The starting design is a 90-residue minibinder that rests against its target, hydroxymethylglutaryl-CoA lyase from Bacteroidota, through several helices and a loop. All structures and binding effects described here are computed, not measured, and may be mistaken.

Target sequence: MTIYNMTKIAVVECPRDAWQGLKDFIPTKEKVSHIKSLAKCGFHTIDAGSFVSPRAMPQMADAKELFGAIESIRCETETKFLSIIASEGGAKRASEFDFIDAWGYPFSVSEEFQLRNSRKNIQNGLEDLKRVKEIADKQGVELVVYLSMAFGNPYGEQYHHDIVYERLVMAQDAGADLISLSDTTGEGTTEKVIELCRMMSKVASVPWGAHMHSTYDDAMIKTKAAISAGCTRIDTALKGFGGCPFASNALIGNMPTEKVLTAIEGLEGYTHQLDPLEIESAYNSALNVFGGKH

Starting binder sequence: MSDKTRNQLRIAFMKLGLDMKDAEELLDLALPLSIDEIEARARVKRRRAVEKAERDGDGYAEATPEELAEILADIRSLLAQAKREDAEES

Here is the predicted structure of the unmutated complex.
């Protein structure tokens, strides 16, 4: 190959998701220090926090303090910041921080998960999503819709990729700017990853990505599978921190950033633009925040 | 009280629905006030948080009576432990 064309994979680091997997509250100063370290790495986006209710997400009950403390680094990085929003009220609270570039809204493929996670059925969640979109537009904020349970559910509820397609269409029609397929339980086999990513490549009318869960050892295989099927945006967490409470295997967690990067580097024609020295520094920061402190 | 007990209390107040400001306020009062008074204040703060979440359209789950009783029992147990730890330190 005499001319080298590279497809860049957008890597989205998810410390918020990782923090939620810990039983002890992480002091806000430690969260802030870690996010500042991540901001130097060249991630496309950092999923930094959540404005859901404290009862639903005790670990992120300090969202106002957290976002207030990291606002100053916005001008020091090209990395985008994202916060999870699960309601119109959450969107209004997040609107107080105009440096937040994106809101992530969970919208489930599973009706049972939607009810358990939000106290809303699918239709009510869709109506809420539309109201959130109106606020996001006034703020100039990108709305990312996470299709939760996109790879299956633990409830015995009927699952089929046609249901995923239906939710995709609903989210796009409601105004989603980007769709992220989410493997909430780690049930996504390599075959399911390929099947759903190929479907998205054919039918998605907006940019899209994948928020997968895996064991540490399966992360490279899932990454290569997703990219081969057309995925160009992948959510990660350093060391794969953040166990999934809905997974049957305690070793299932977020896709380890370091494994995802290695997988991309091993694929011909693909690249990421993360700084390896800053990633090493952020990896050490992750060890300090998560490794046995609390 | 120990850092472990303080952290466990923080989480329990947040499971009740309290934000960080409200949880820290009750933690600061956990030793000088009685367990009954802390619980009473926690219940007031919880009711206000639930009403706000309802007005804001938050996708929260109000605790069932059984869930609420379990959370409050845990808070009372942890408050008792905090007071025992304080007495042992002096």
């Amino acid at each position: 190959m005499t001319i080298y064309n590279m497809t860049k994979i957008a890597v989205v680091e998810c410390p918020r998701d990782a923090w939620q997997g810990l039983k002890d509250f992480i002091p806000t100063k430690e969260k802030v220090s870690h996010i500042k370290s991540l901001a130097k790495c060249g991630f496309h986006t950092i999923d930094a926090g959540s404005f859901v209710s404290p009862r639903a997400m005790p670990q992120m009950a300090d969202a106002k303090e957290l976002f207030g403390a990291i606002e100053s680094i916005r001008c020091e990085t090209e990395t985008k910041f994202l916060s999870i929003i699960a309601s119109e009220g959450g969107a209004k609270r997040a609107s107080e921080f105009d440096f937040i570039d994106a809101w992530g809204y969970p919208f489930s493929v599973s009706e049972e998960f939607q009810l358990r996670n939000s106290r809303k059925n699918i239709q009510n969640g869709l109506e809420d999503l539309k109201r959130v979109k109106e606020i996001a537009d006034k703020q100039g904020v990108e709305l990312v819709v996470y299709l939760s349970m996109a790879f299956g559910n633990p409830y015995g509820e009927q699952y089929h990729h046609d249901i995923v397609y239906e939710r995709l269409v609903m989210a796009q029609d409601a105004g989603a700017d980007l769709i992220s397929l989410s493997d909430t339980t780690g049930e996504g086999t390599t075959e399911k990853v390929i099947e759903l990513c190929r479907m998205m490549s054919k039918v998605a009318s907006v940019p899209w990505g994948a928020h997968m869960h895996s064991t540490y050892d399966d992360a490279m295989i899932k990454t290569k599978a997703a990219i081969s099927a057309g995925c160009t945006r992948i959510d990660t967490a350093l060391k794969g921190f953040g166990g999934c409470p809905f997974a049957s295997n305690a070793l299932i967690g977020n896709m380890p950033t370091e494994k995802v990067l290695t997988a991309i580097e091993g694929l011909e024609g693909y690249t990421h633009q993360l700084d390896p020295l800053e990633i090493e520094s952020a990896y050490n920061s992750a060890l300090n925040v998560f490794g046995g402190k609390h | 009280m120990s850092d472990k007990t303080r952290n466990q209390l923080r989480i329990a107040f947040m499971k009740l629905g309290l934000d960080m400001k409200d949880a820290e306020e009750l933690l600061d009062l956990a030793l000088p006030l009685s367990i009954d008074e802390i619980e009473a204040r926690a219940r007031v703060k919880r009711r206000r948080a639930v009403e706000k979440a309802e007005r804001d359209g938050d996708g929260y789950a109000e605790a069932t009576p059984e869930e609420l009783a379990e959370i409050l029992a845990d808070i009372r147990s942890l408050l008792a432990q905090a007071k025992r730890e304080d007495a042992e330190e002096s």

On binder helix 1, Asn7, Arg10, Ile11 and Met14 gather around Phe25 in a target loop. Met14 also reaches target Pro58 and Ala61, and both it and binder Lys15 make backbone hydrogen bonds to target Arg55. From helix 2, Met20 lies against target Phe25, Asp62 and Glu65. Binder Asp56 in helix 3 and Asp58 in the following loop form salt bridges with target Arg93, while Glu67 in helix 4 pairs with target Arg55.

The first mutant changes isoleucine 71 to valine in binder helix 4, and after this edit the predicted affinity is about the same. Ile71 only grazes target Arg55, and the shorter valine makes no stable contact, so there seems little to lose. Although binder Gly59 gains a backbone hydrogen bond to target Arg119, the starting design remains the best design so far.

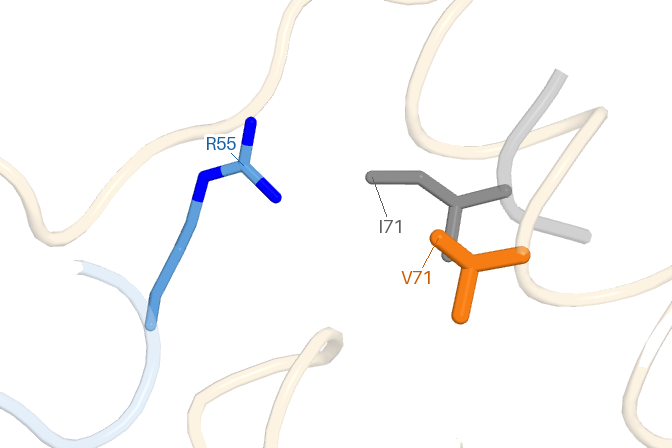
Isoleucine 71 to valine near target Arg55, with the old side chain gray, the new one orange and target residues blue. Dashes in these pictures mark polar contacts in a single prediction; the text counts only contacts that most of the models share.

Introduced into the binder loop, alanine 61 to tyrosine produces no net change in predicted binding. The alanine lightly brushes target Arg55, whereas the tyrosine rests on target Ser53 and Pro54, and binder Met20 gains a backbone hydrogen bond with the target's own Ala61. These added contacts bring no evident benefit, and the edit is not kept.

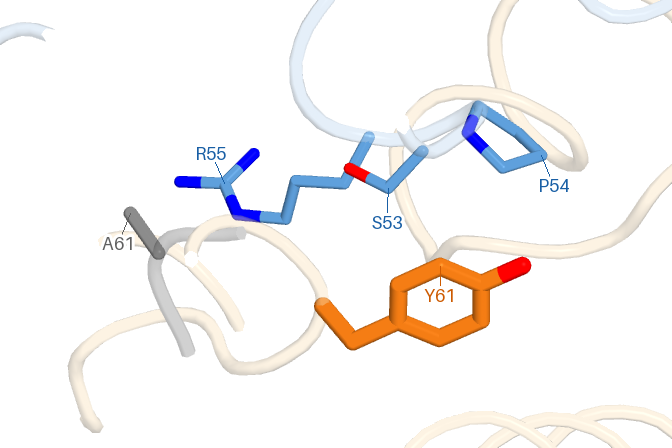
Alanine 61 to tyrosine near target Ser53, Pro54 and Arg55, with the old binder overlaid on the new pose.

In the same loop, glycine 59 to threonine seems inconsequential for modelled binding. A marginal contact with target Ser118 becomes a hydrogen bond to that residue's backbone, and the threonine also leans on target Lys120. The cost of restricting the loop may offset these additions. Glycine stays.

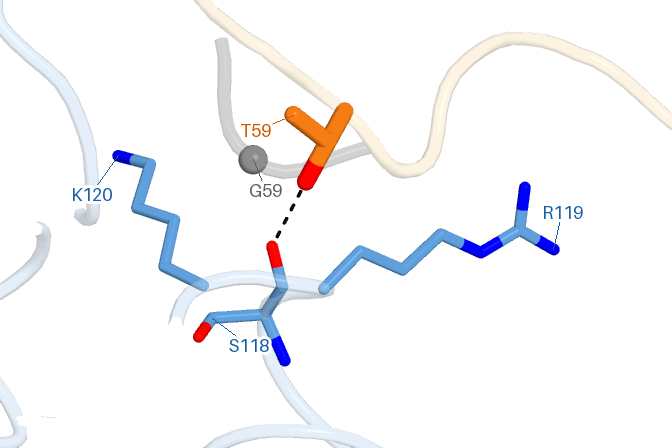
Glycine 59 to threonine, with target Ser118, Arg119 and Lys120.

Asparagine 7 to aspartate, in binder helix 1, weakens predicted binding. Asn7 sits against target Phe25, but the mutant cannot be placed reliably on the target, so its contacts are unknown. Since the two side chains are nearly the same size, a plausible cause is the negative charge introduced beside an aromatic ring and near target Asp24. The edit is dropped.

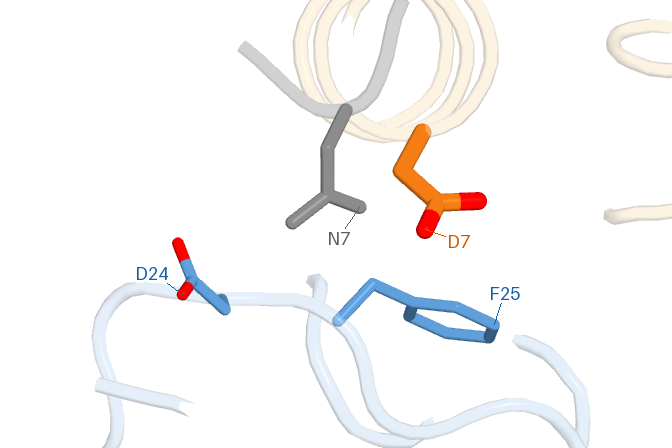
Asparagine 7 to aspartate, with target Asp24 and Phe25.

Per the model, alanine 61 to glycine in the binder loop probably boosts affinity. Alanine has only a glancing contact with target Arg55, and glycine is similarly peripheral to target Arg55 and Arg119, so direct contacts do not explain the gain. With tyrosine neutral here, the advantage may lie in backbone conformations open to glycine. This mutant becomes the best design so far.

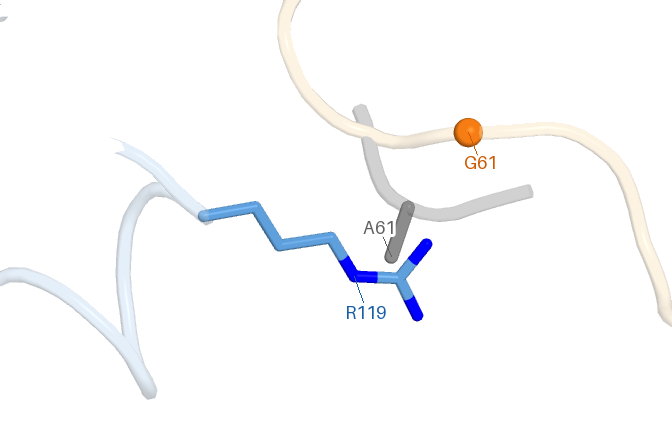
Alanine 61 to glycine in the binder, with target Arg119.

After lysine 15 is changed to tryptophan in binder helix 1, the predicted affinity is far lower. Lys15 makes a backbone hydrogen bond to target Arg55, whereas the mutant has no dependable bound arrangement. The rigid indole may not fit where a flexible lysine can bend away, although no reliable structure confirms this. Lysine is retained.

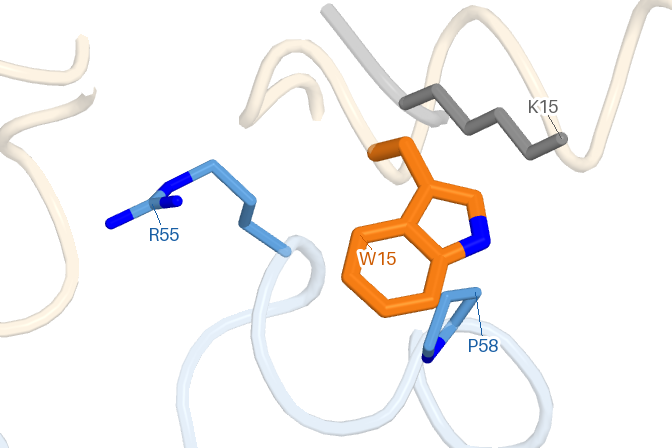
Lysine 15 to tryptophan, with target Arg55 and Pro58.

Introduced into the best design so far, glycine 57 to aspartate produces a loss in computed binding. This loop glycine just skims target Ser87 and Lys120, and the mutant's position on the target is uncertain. The loop may need glycine's flexibility, or may not tolerate another negative charge between binder Asp56 and Asp58. The edit is discarded.

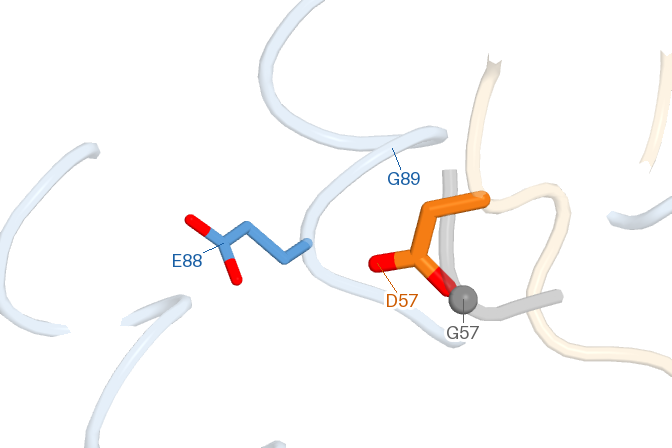
Glycine 57 to aspartate, with target Glu88 and Gly89.

Arginine 10 to methionine, in binder helix 1, appears highly favorable to predicted binding. Both residues contact target Phe25, but an uncharged, flexible thioether is probably a better neighbor for that ring than a strongly hydrated guanidinium group. The surrounding helix also engages further: binder Lys4 gains a salt bridge with target Asp24, Ile11 settles against the same aspartate, and Asn7 forms a backbone-to-backbone hydrogen bond with target Phe25. Met10 is carried forward alongside Gly61.

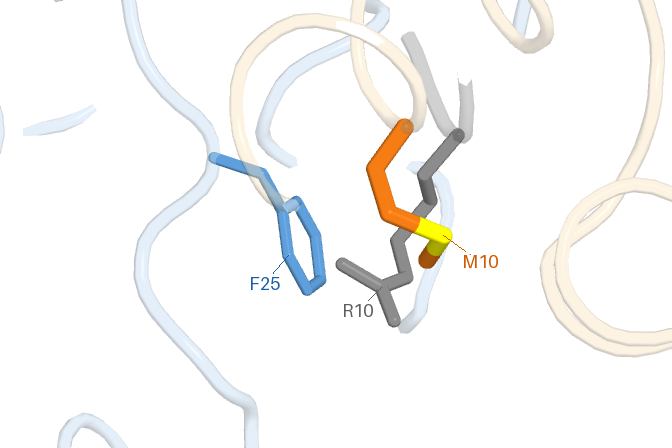
Arginine 10 to methionine, with target Phe25.

Methionine 20 to alanine, in binder helix 2, greatly weakens modelled binding. Methionine spans Asp62 and Glu65 on a target helix, while alanine reaches only Asp62, though it adds a backbone hydrogen bond with target Ala61. Helix 1 loses the contacts that arrived with Met10. Instead, binder Asn7 touches target Asp24 and bonds differently to the Phe25 backbone, and binder Tyr60 meets target Arg119. The long side chain may therefore help seat the neighboring helix as well as its own. Met20 stays.

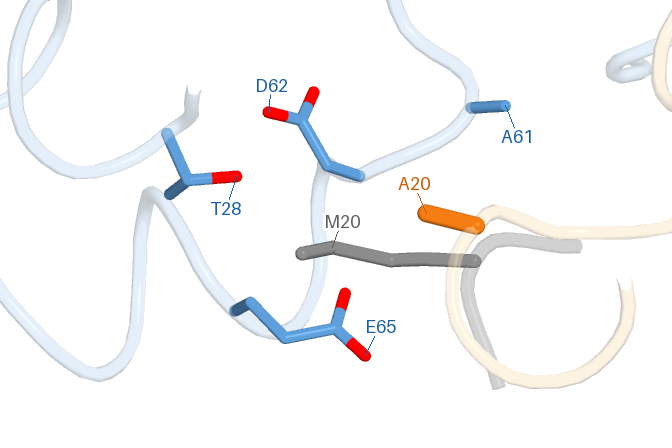
Methionine 20 to alanine, with target Thr28, Ala61, Asp62 and Glu65.

According to the model, tyrosine 60 to isoleucine in the binder loop probably does not alter affinity. Tyrosine contacts target Val52 and Ala56 and hydrogen bonds to the backbone of target Asn117. Isoleucine instead lies against target Arg55 and Ala56, and binder Glu67 loses its salt bridge with that arginine. A different hydrophobic contact apparently serves about as well, and the edit is not adopted.

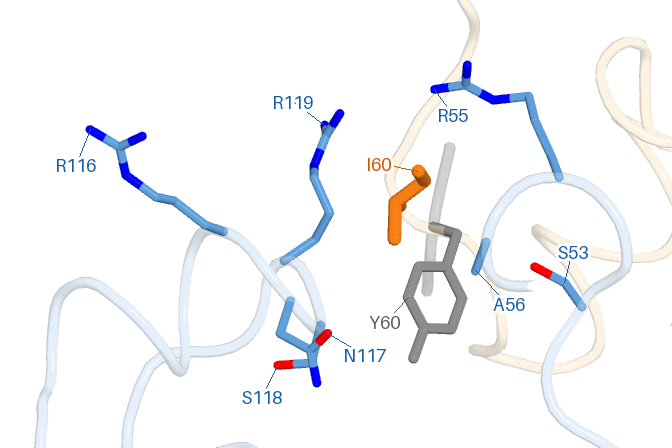
Tyrosine 60 to isoleucine, with target residues including Arg55, Ala56 and Asn117.

After methionine 14 is changed to alanine in binder helix 1, the predicted affinity is higher. Methionine touches target Phe25, Pro58 and Ala61. Alanine keeps only Pro58 of these, but restores the backbone hydrogen bond with target Arg55 seen in the starting design, and binder Met20 gains one with target Ala61. A smaller side chain may let the two backbones approach more closely. Ala14 joins Met10 and Gly61 in the best design so far.

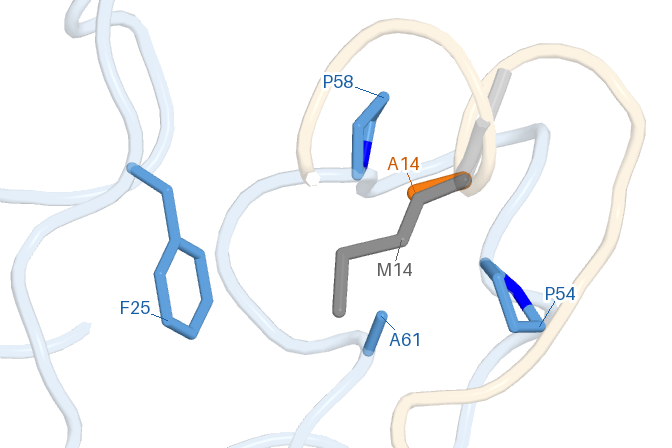
Methionine 14 to alanine, with target Phe25, Pro54, Pro58 and Ala61.

Placed in this design's loop, glutamate 62 to isoleucine produces no net change in computed binding. The glutamate scarcely reaches target Arg55. In the mutant, binder Ile62 and Gly59 make backbone hydrogen bonds to target Arg119, but binder Gly61 loses its bond to target Arg55 and Asn7 parts from target Pro27. Gains and losses may cancel, and the edit is set aside.

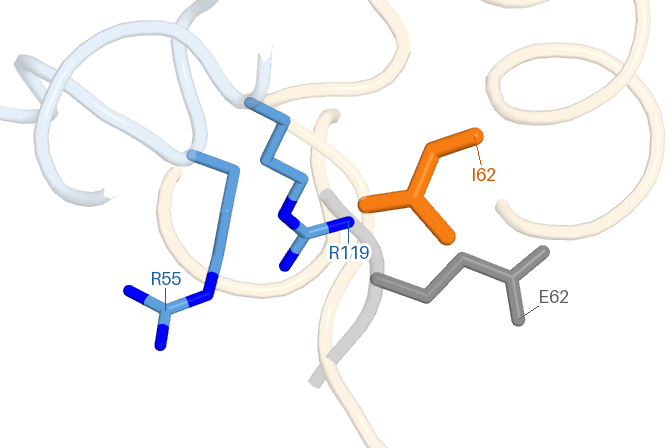
Glutamate 62 to isoleucine, with target Arg55 and Arg119.

Asparagine 7 to valine, in binder helix 1, seems unfavorable to predicted binding. Asn7 now lies against target Phe25 and Pro27 and shares a backbone hydrogen bond with Phe25. Valine contacts target Asp24 and Phe25 but lacks both that bond and the proline contact. Together with the aspartate result, this suggests that the neutral amide's shape and polarity suit the site. Asn7 is retained.

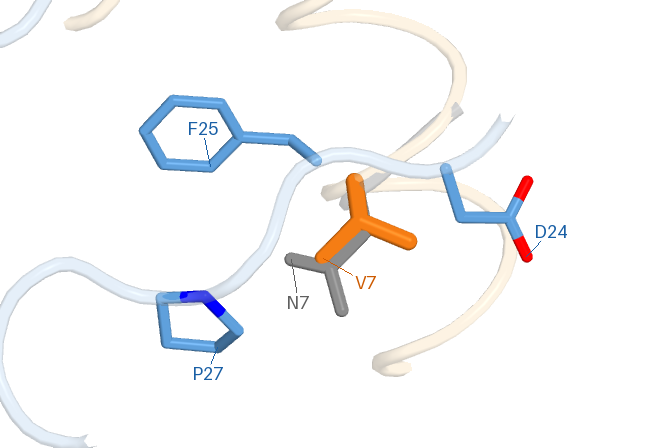
Asparagine 7 to valine, with target Asp24, Phe25 and Pro27.

Tyrosine 60 to phenylalanine, in the binder loop, leaves modelled binding essentially as it is. Without its hydroxyl, the ring still meets target Ala56 and Asn117 but no longer reaches target Val52. As with isoleucine, the hydroxyl appears dispensable. The edit is not carried forward.

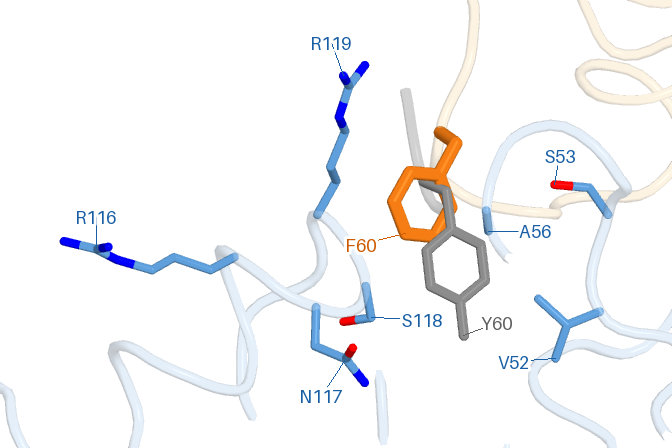
Tyrosine 60 to phenylalanine, with target residues including Val52, Ala56 and Asn117.

Per the model, isoleucine 11 to methionine in binder helix 1 probably leaves affinity unchanged. Methionine keeps the contacts with target Asp24, Phe25 and Pro58 and extends to target Lys23 and Gln59. However, binder Lys4 loses its salt bridge with target Asp24, and binder Ala14 and Gly61 lose their backbone hydrogen bonds to target Arg55. Wider packing seems to be traded for polar contacts, and Ile11 stays.

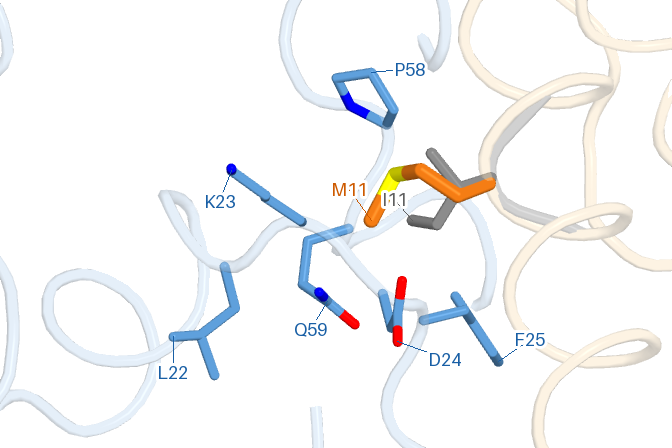
Isoleucine 11 to methionine, with target residues including Lys23, Asp24, Phe25, Pro58 and Gln59.

After alanine 14 is changed to glycine in the same helix, the expected affinity is about the same. The backbone hydrogen bond with target Arg55 persists, while the contact with target Pro58 disappears and binder Tyr60 leaves target Asn117. This fits the idea that backbone approach matters more here than side-chain packing. Alanine is kept.

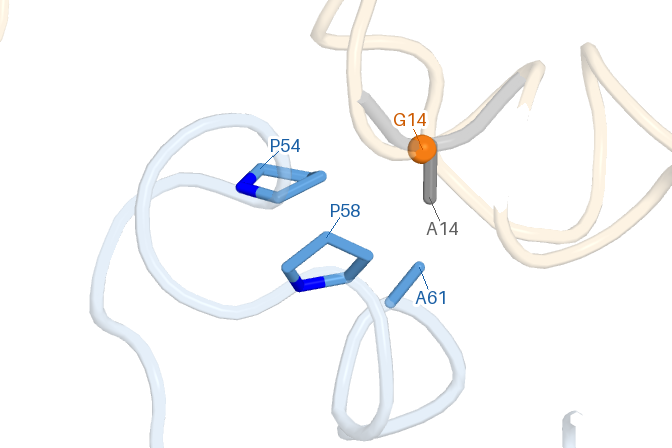
Alanine 14 to glycine, with target Pro54, Pro58 and Ala61.

Introduced into the binder loop, glutamate 62 to aspartate produces no appreciable change in predicted binding. A faint contact with target Arg55 gives way to a backbone hydrogen bond to target Arg119. Binder Tyr60 exchanges target Asn117 for those arginines, and Asn7 adds a hydrogen bond to the target Phe25 backbone. Binder Lys52 no longer sits near the like-charged target Arg93, but Asp56 stops packing against target Gly89. The shifts appear to balance, and the edit is not kept.

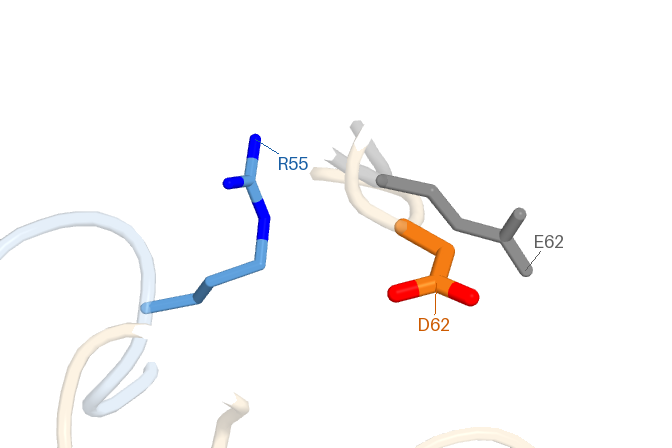
Glutamate 62 to aspartate in the binder, with target Arg55.

The best design overall combines alanine 61 to glycine, arginine 10 to methionine and methionine 14 to alanine. It is predicted to bind far better than the starting design, and its interface is modelled with confidence.

Final binder sequence: MSDKTRNQLMIAFAKLGLDMKDAEELLDLALPLSIDEIEARARVKRRRAVEKAERDGDGYGEATPEELAEILADIRSLLAQAKREDAEES

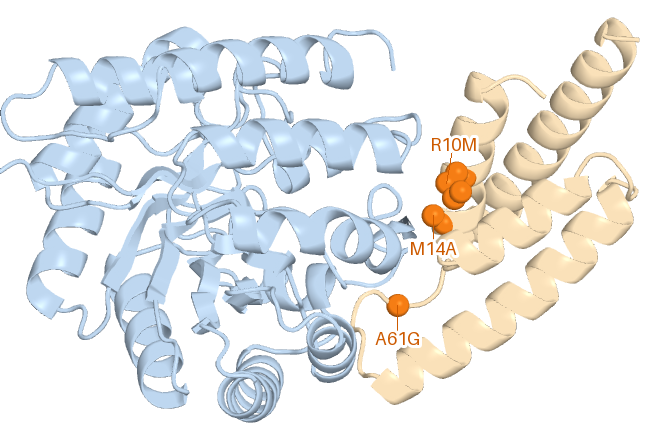
The final complex, with the target pale blue, the binder pale orange and side chains that differ from the start as orange spheres.

The predictions favor a binder that surrounds target Phe25 with uncharged side chains: asparagine at position 7, methionine at 10, and isoleucine or methionine at 11. They also favor a small residue at 14, where the backbone bonds with target Arg55, and a long methionine at 20 across target Asp62 and Glu65. In the binder loop, glycine is preferred at 57 and 61, and tyrosine, phenylalanine or isoleucine serves at 60 against target Ala56. Binder Asp56 and Asp58 complement target Arg93, though no mutant tests their contribution.

The changes to avoid, by the same predictions, are above all tryptophan at binder position 15, alanine at 20 and a return to arginine at 10, followed by aspartate or valine at 7 and aspartate at 57. The substitutions tried at 59, 62 and 71 make little difference. Added contacts alone often leave computed binding unchanged, and a smaller side chain can be the better choice where it appears to let the backbone settle against the target.